Review of a nanobody designed against a ParE-like toxin

The starting design was a 119-residue nanobody that sat across strands and helices of a bacterial ParE-like toxin domain-containing protein, using all three of its CDR loops. Nothing was measured experimentally: structures and binding outcomes alike were computational predictions.

Target sequence: MTSRTTERFRSAYANLPDQVRRRVREAYRRFRDNPRHPSLQFRQVHTARPIYSARVGLGYRALAVIEGELIIWFWIGTHAEYDRLLRSL

Starting design: EVQLVESGGGVVQPGGSLRLSCAASGSSFDIYFSYWYRQAAGIERELIATIFDEGIIYYVDSVKGRFTISRDNSENTMYLQMNSLRAEDTGLYYCAAIARVGGGLKAYWGQGTLVTVSS

In silico complex, binder last:
Amino acid sequence: MTSRTTERFRSAYANLPDQVRRRVREAYRRFRDNPRHPSLQFRQVHTARPIYSARVGLGYRALAVIEGELIIWFWIGTHAEYDRLLRSL
Amino acid sequence: EVQLVESGGGVVQPGGSLRLSCAASGSSFDIYFSYWYRQAAGIERELIATIFDEGIIYYVDSVKGRFTISRDNSENTMYLQMNSLRAEDTGLYYCAAIARVGGGLKAYWGQGTLVTVSS
Repeated sequence: MTSRTTERFRSAYANLPDQVRRRVREAYRRFRDNPRHPSLQFRQVHTARPIYSARVGLGYRALAVIEGELIIWFWIGTHAEYDRLLRSL
Repeated sequence: EVQLVESGGGVVQPGGSLRLSCAASGSSFDIYFSYWYRQAAGIERELIATIFDEGIIYYVDSVKGRFTISRDNSENTMYLQMNSLRAEDTGLYYCAAIARVGGGLKAYWGQGTLVTVSS
């Protein structure tokens, strides 16, 4: 599975606090090694599109779309923002 | 709020071409990615193509090489160029988008445009 990020994801990441950015990098390493790592809680959260959620820690989550062998991370934010987003999906 | 409106469907012979359009309208929206689904009678919608905000594109195998997705950001319009059409491409084609509206992301859907490929 090949991982890519959107420009919007990269911009959001760049604006995160340093401590959160370190946790994102740690979460990505865990994901790369094992997408089913329990700390990630990686799961599908939308039925119309294979939109998946991963837990980053420090109250942050990331969203991705899986297309064949490609996973595309398109959003990262706080759990509060995530909850609002899921209700609109 | 965002409205998506598809157009460009019609009747075409096998081997023919059609260009579908998906126009987005509304206030203060920012599209993260857009995609096309199609639905043949009596079956679930099938994702066929996706375009992300920086031009990352995905196609399902059944349309790869025949269909081309593109976007004109100046007109908030996404396109699907369909070439070498086959009878099995017949169906209702929907556009959809994930967009930020105000403080949150939402999914939006069009009403669909019918494509019929027949002799």

Numbering is sequential along each chain and follows no antibody scheme. In the binder's CDR1, Asp30 and Tyr32 met target Arg8, Tyr32 and Phe33 lay against target Phe74, and Tyr35 rested on target Arg49. In CDR2, Phe52 covered target Thr6, Val65 and Ile72, while Asp53 and Glu54 formed salt bridges with target Arg8 and Arg10, respectively. CDR3 reached the target's C-terminal end through Leu105 and Lys106. Each round made one edit to the best design so far.

Round 1. Aspartate went in place of Ile31, a CDR1 residue that only grazed target Arg8. The prediction for this variant was about the same binding, and the starting design stayed. Asp31 remained at the fringe of the arginine and formed no salt bridge, which probably explains why a complementary charge added little.

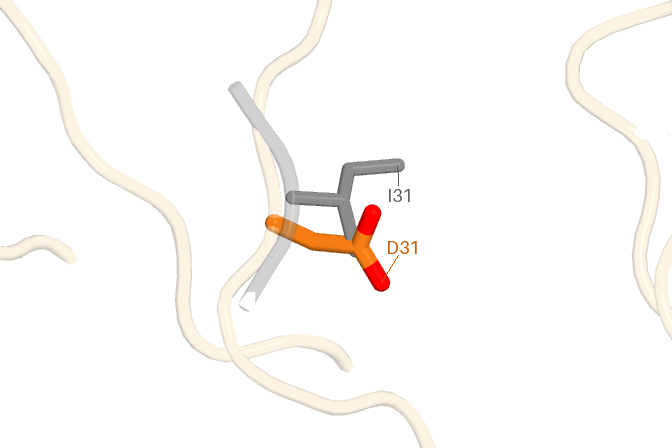
Aspartate in place of Ile31, with the old side chain gray and the new one orange; target residues, blue in the close-ups, are too distant to appear here. Here and below, any dashes link polar atoms that lie close in one sampled model; the discussion ignores those that don't recur across predictions.

Round 2. Valine went in place of Lys106, which rested against target Ser88 from CDR3. The resulting binder was modelled as about as tight as the best design so far, and the edit was not kept. Valine preserved the contact, suggesting that it did not need lysine's charge or length.

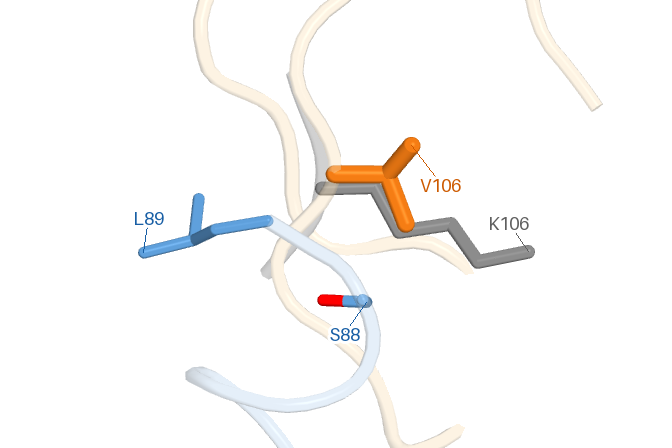
Valine in place of Lys106, with target Ser88 and Leu89.

Round 3. Tryptophan went in place of Asp30, the CDR1 residue salt-bridged to target Arg8. This variant was expected to bind about as well as the best design so far, so aspartate stayed. Tryptophan lay against the same arginine. Aromatic rings associate well with arginine, and that contact may have made up for the lost ion pair.

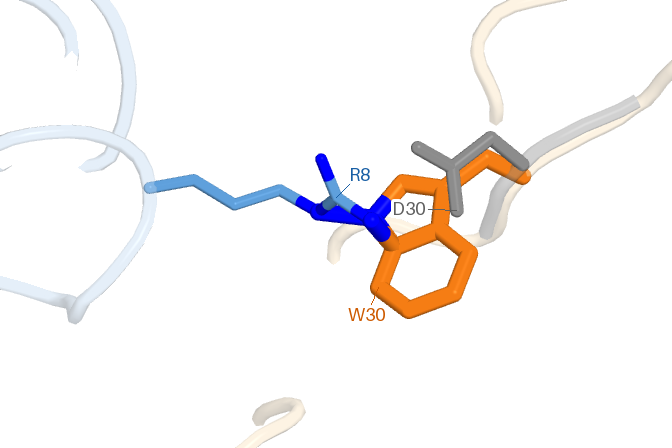
Tryptophan in place of Asp30, with target Arg8.

Round 4. Phenylalanine went in place of Tyr32, whose ring touched target Arg8 and Phe74. Here the prediction was better binding, and the edit was carried forward. Phe32 kept those partners and added target Trp75. The backbone of binder Ile31 also gained a hydrogen bond to target Arg8, and binder Leu105 formed a backbone-to-backbone bond with target Leu85. Removing the hydroxyl probably let the ring settle into this largely aromatic patch without burying a polar group.

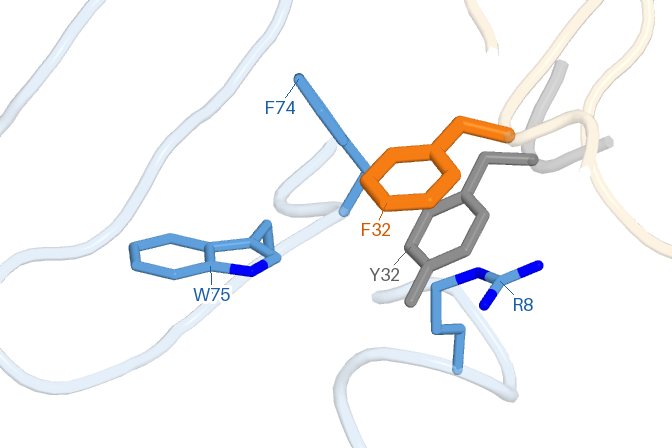
Phenylalanine in place of Tyr32, with target Arg8, Phe74 and Trp75.

Round 5. Histidine went in place of Phe32, which now sat among target Arg8, Phe74 and Trp75. The resulting binder was modelled as far looser than the best design so far and was dropped. It could not be placed reliably, so its contacts were unknown. A smaller, more polar ring was plausibly a poor match for the target's aromatic side chains.

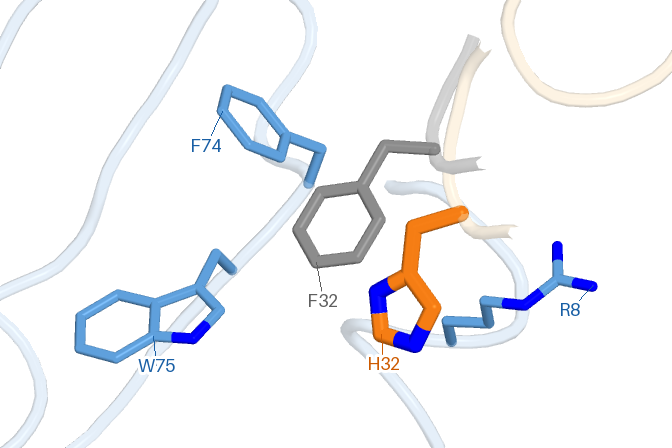
Histidine in place of Phe32, with target Arg8, Phe74 and Trp75.

Round 6. Isoleucine went in place of Phe52, the CDR2 ring spanning target Thr6, Val65 and Ile72. This variant was expected to bind less tightly, and phenylalanine stayed. The binder shifted, leaving Ile52 against target Phe74, while binder Phe32 lost that same residue and binder Phe33 lost target Val65. Although hydrophobic, isoleucine apparently could not cover the strand surface as the broad ring had.

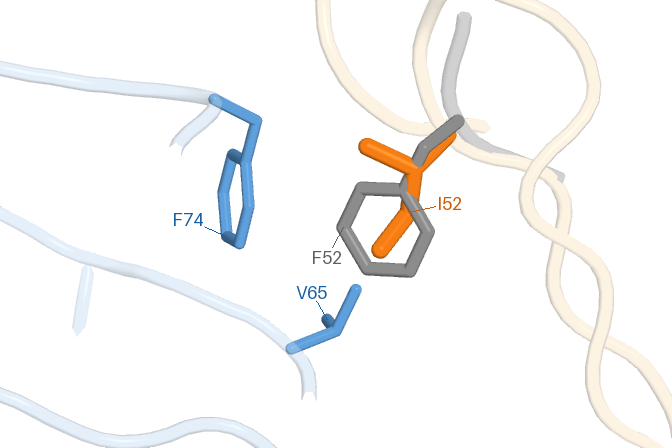
Isoleucine in place of Phe52, with target Val65 and Phe74 and the old binder overlaid on the new pose.

Round 7. Aspartate went in place of Thr50, a CDR2 residue that touched and hydrogen-bonded to target Glu67. The computed outcome was far weaker binding, and the edit was discarded. The binder adopted a different pose, with Asp50 salt-bridged to target Arg49. Repulsion from the target's glutamate probably disfavored the original arrangement, and the new ion pair did not appear to compensate.

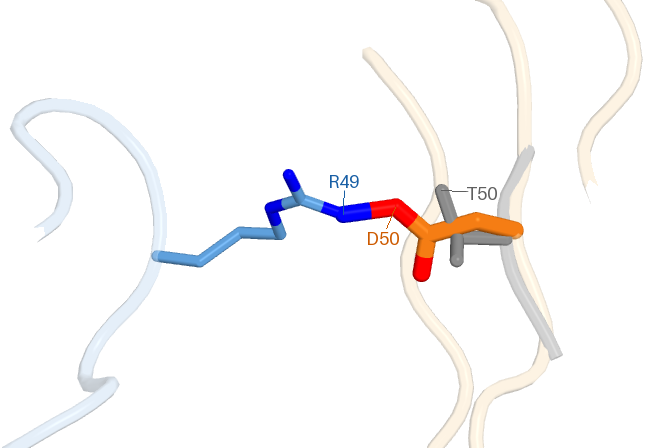
Aspartate in place of Thr50, with target Arg49 and the old binder overlaid on the new pose.

Round 8. Isoleucine went in place of Phe32, exchanging the ring beside target Arg8, Phe74 and Trp75 for a branched chain. The result was a far looser predicted binder, and Phe32 was retained. No trustworthy arrangement of the complex emerged. Taken with tyrosine and histidine, this suggested that the site needed a flat ring and a nonpolar surface together.

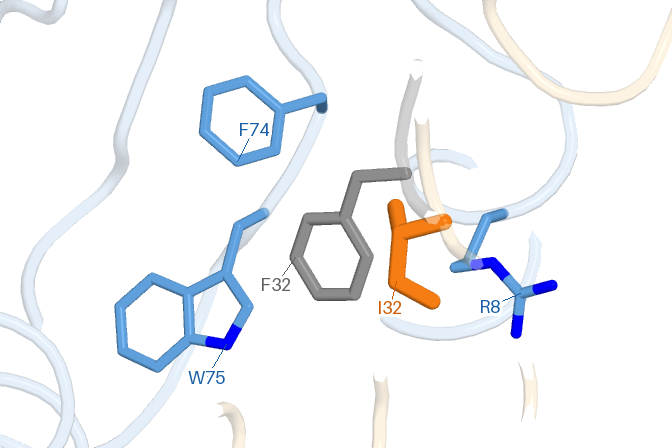
Isoleucine in place of Phe32, with target Arg8, Phe74 and Trp75.

Round 9. Serine went in place of Gly104, a CDR3 residue in only glancing contact with target Arg84, Leu85 and Ser88. This variant was expected to bind more tightly and became the best design so far. Ser104 hydrogen-bonded to the backbone of target Arg84. Binder Phe32 reached target Leu85 and binder Leu105 reached target Ile51, though binder Lys106 left target Ser88. The new bond may have helped, but replacing a flexible glycine could also have steadied the loop.

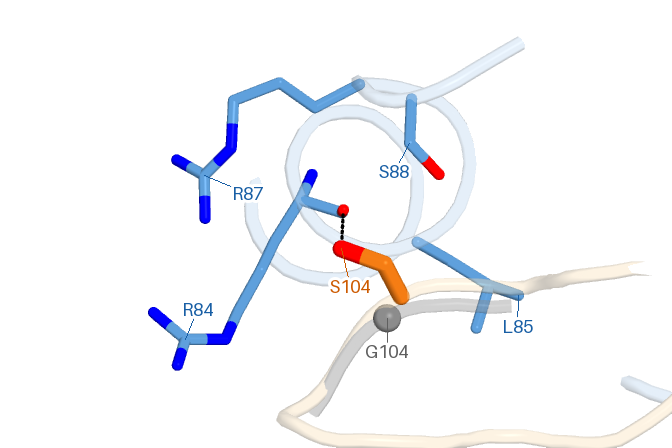
Serine in place of Gly104, with target Arg84, Leu85, Arg87 and Ser88.

Round 10. Aspartate went in place of Glu54, a CDR2 residue that by now had no consistent target contact. The prediction was far worse binding, so glutamate stayed. Asp54 touched target Thr6 and bonded to the backbone of target Glu7, taking both roles from binder Asp53, which paired with target Arg8 instead. Binder Phe32 lost target Leu85. Shortening the side chain seemed to rearrange the loop, although the exchanged contacts did not explain so large a loss.

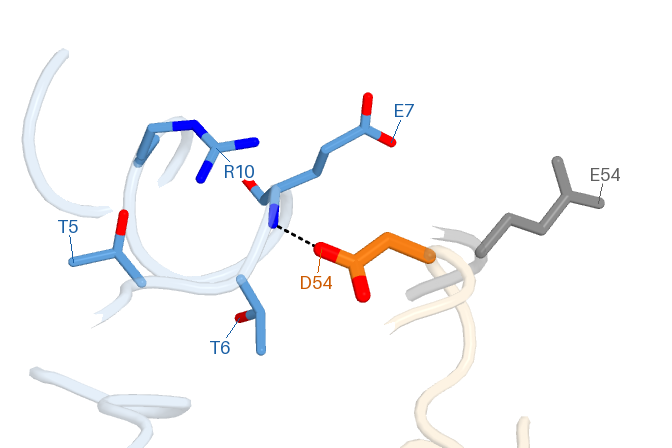
Aspartate in place of Glu54, with target Thr5, Thr6, Glu7 and Arg10.

Round 11. Tryptophan went in place of Tyr35, which lay along target Arg49 and hydrogen-bonded to it. The resulting binder was computed to be looser than the best design so far and was set aside. Trp35 still touched the arginine but lacked the bond, and binder Ile98 and Leu105 lost target Arg49 and Ile51, respectively. Other binder residues picked up the arginine, but the bulkier ring may have disturbed the fit of CDR3.

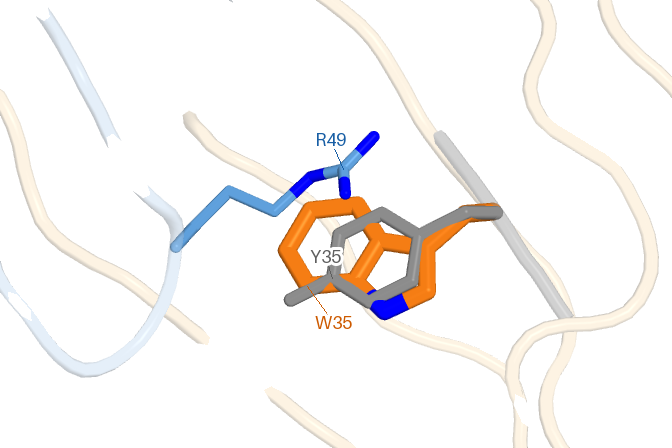
Tryptophan in place of Tyr35, with target Arg49.

Round 12. Valine went in place of Phe52, which still covered target Thr6, Val65 and Ile72. This variant was expected to bind far less tightly and was not kept. Val52 found no lasting contact, and hydrogen bonds from binder Gly55 to target Arg4 and from binder Ser104 to target Arg84 disappeared. As with isoleucine, a smaller branched side chain probably lacked the reach to span this patch.

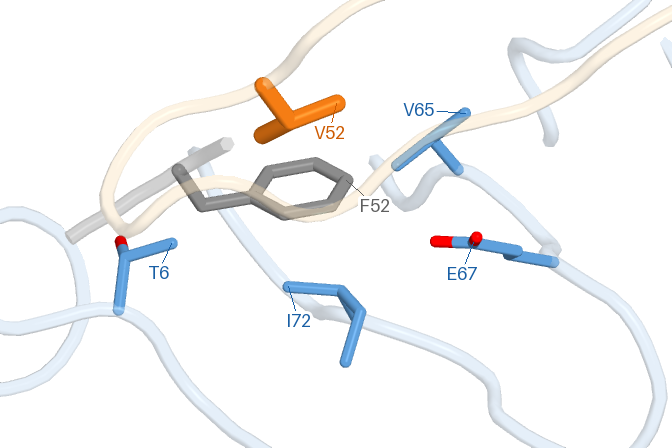
Valine in place of Phe52, with target Thr6, Val65, Glu67 and Ile72.

Round 13. Valine went in place of Ser104, which hydrogen-bonded to the backbone of target Arg84. Predicted binding came out about the same, and serine stayed. Val104 leaned on target Arg87, while binder Leu105 gained target Leu86 and lost its backbone bond to target Ser88. Serine's bond therefore looked replaceable: either the new contacts compensated, or both small side chains helped by restraining the loop more than glycine did.

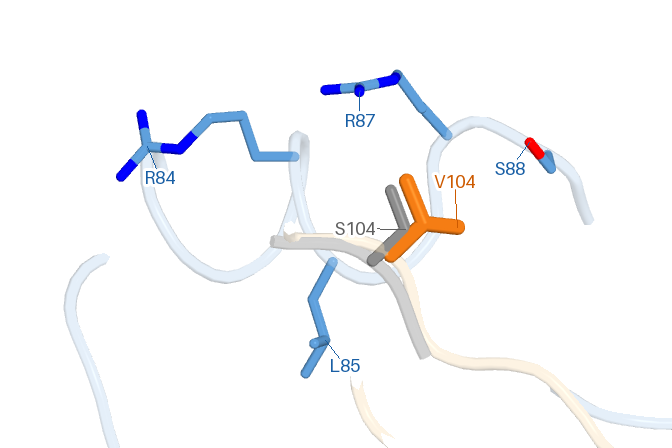
Valine in place of Ser104, with target Arg84, Leu85, Arg87 and Ser88.

Round 14. Lysine went in place of Tyr58, the CDR2 ring lying over target Glu67 and Gly68. The resulting binder was modelled as tighter than the best design so far, and the edit was carried forward. Lys58 stayed against target Glu67, where its positive charge was plausibly favorable, although no salt bridge appeared. Binder Tyr37, in the framework, gained a hydrogen bond to target Arg49, and binder Lys106 returned to target Ser88. The gain came despite some losses, including the bond from binder Thr50 to target Glu67.

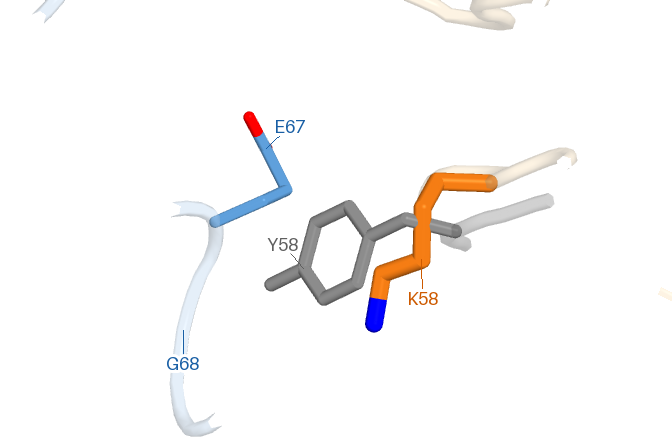
Lysine in place of Tyr58, with target Glu67 and Gly68.

Round 15. Glycine went in place of Leu105, which nestled against target Leu85 and Leu89 and shared a backbone hydrogen bond with the former. The computed result was far weaker binding, and leucine was retained. The backbone bond survived, but the side-chain contacts vanished, as did the bond from binder Ser104 to target Arg84. Glycine probably both uncovered the target's leucines and loosened CDR3.

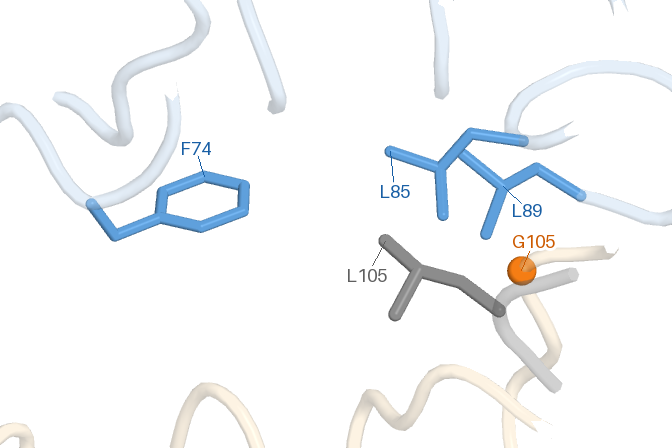
Glycine in place of Leu105, with target Phe74, Leu85 and Leu89.

Round 16. Phenylalanine went in place of Ile56, a CDR2 residue touching target Arg4 and Ile72. This variant was expected to bind far less tightly and was dropped. Its position on the target was too uncertain for contacts to be read. One possibility was that the larger, rigid ring did not fit the space isoleucine had occupied.

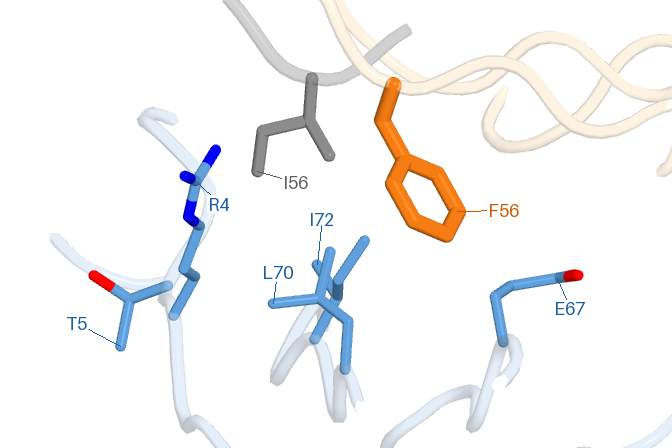
Phenylalanine in place of Ile56, with target Arg4, Thr5, Glu67, Leu70 and Ile72.

Round 17. Isoleucine went in place of Phe33, the CDR1 ring against target Val65 and Phe74. The result was a far looser predicted binder than the best design so far, and phenylalanine stayed. Ile33 touched the same partners, while binder Leu105 lost target Leu89 and other contacts formed elsewhere. These changes did not account for the size of the loss. The ring may simply have fitted its aromatic neighbor more closely.

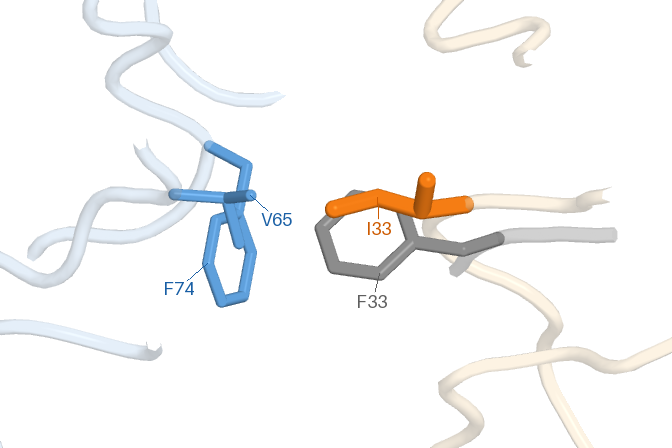
Isoleucine in place of Phe33, with target Val65 and Phe74.

Round 18. Aspartate went in place of Tyr35, whose ring rested on target Arg49. This variant was expected to bind far less tightly and was discarded. Asp35 formed a salt bridge with the arginine, but the pose moved: binder Phe32 lost target Trp75, and binder Phe52 lost target Glu67 and Ile72. As in round 7, pairing an acid with this arginine seemed to come at the expense of the wider fit.

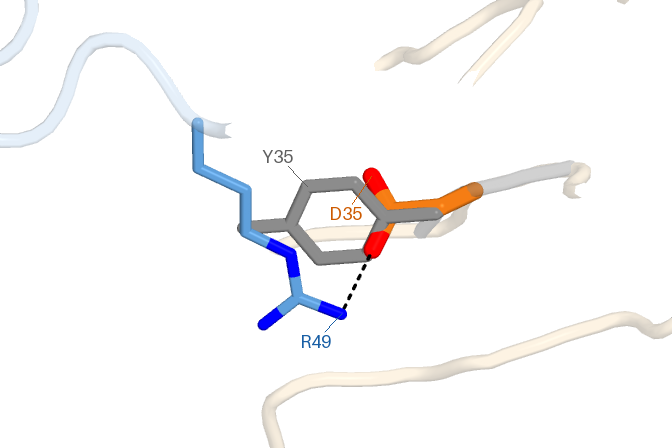
Aspartate in place of Tyr35, with target Arg49 and the old binder overlaid on the new pose.

Round 19. Glutamine went in place of Lys106, which lay against target Ser88. The prediction was far worse binding, and lysine stayed. The binder shifted, Gln106 only brushed target Leu85 and Ser88, and binder Ser104 and Leu105 lost target Arg84 and Leu89, respectively. Since valine had been tolerated in the starting design, lost charge alone was an unconvincing explanation. A disturbed CDR3 seemed likelier, though why glutamine would cause that was unclear.

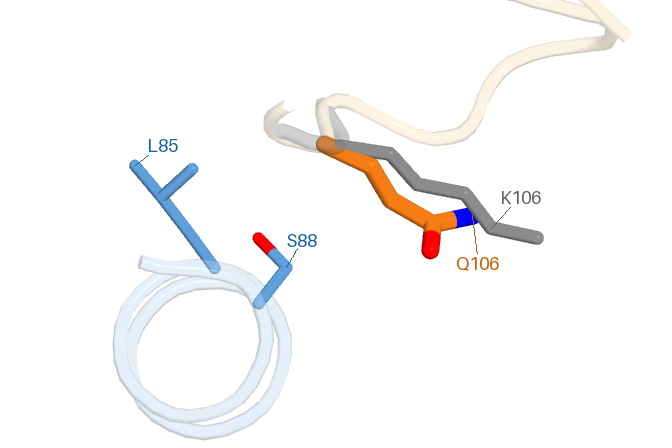
Glutamine in place of Lys106, with target Leu85 and Ser88 and the old binder overlaid on the new pose.

The best design overall came from round 14. It carried phenylalanine in place of Tyr32, serine in place of Gly104 and lysine in place of Tyr58. It was predicted to bind far better than the starting design, and its interface was modelled with confidence.

Final design: EVQLVESGGGVVQPGGSLRLSCAASGSSFDIFFSYWYRQAAGIERELIATIFDEGIIKYVDSVKGRFTISRDNSENTMYLQMNSLRAEDTGLYYCAAIARVGGSLKAYWGQGTLVTVSS

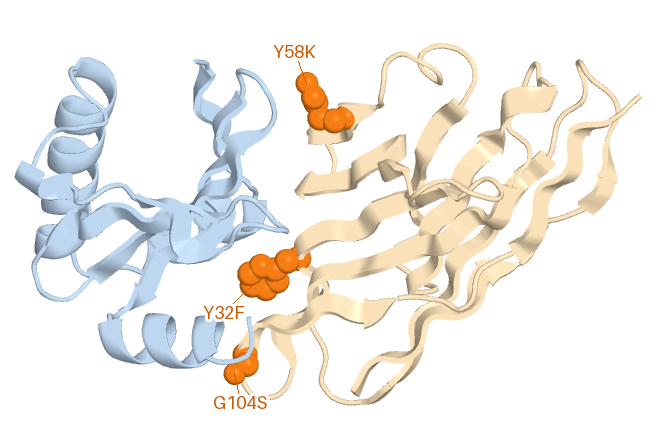
The whole final complex, with the target pale blue, the binder pale orange and the side chains that differ from the start as orange spheres.

The predictions favored a binder built around phenylalanines at positions 32, 33 and 52, covering the strand surface formed by target Val65, Ile72, Phe74 and Trp75. Around that core, they favored binder Leu105 against target Leu85 and Leu89, binder Ile56 beside target Arg4 and Ile72, and binder Tyr35 along target Arg49. They also preferred lysine at binder position 58, facing target Glu67, and a small side chain such as serine or valine at 104. Binder positions 30 and 31 tolerated the one edit tried at each, whereas 106 accepted valine in the starting design but not glutamine later.

The predictions argued against trading the core rings for branched side chains, making position 32 more polar, enlarging 35 or 56, stripping the side chain from 105, or shortening Glu54. They also disfavored aspartate at binder positions 35 and 50, even though each formed a salt bridge with target Arg49. On this target, keeping the hydrophobic core seated appeared to matter more than adding an ion pair.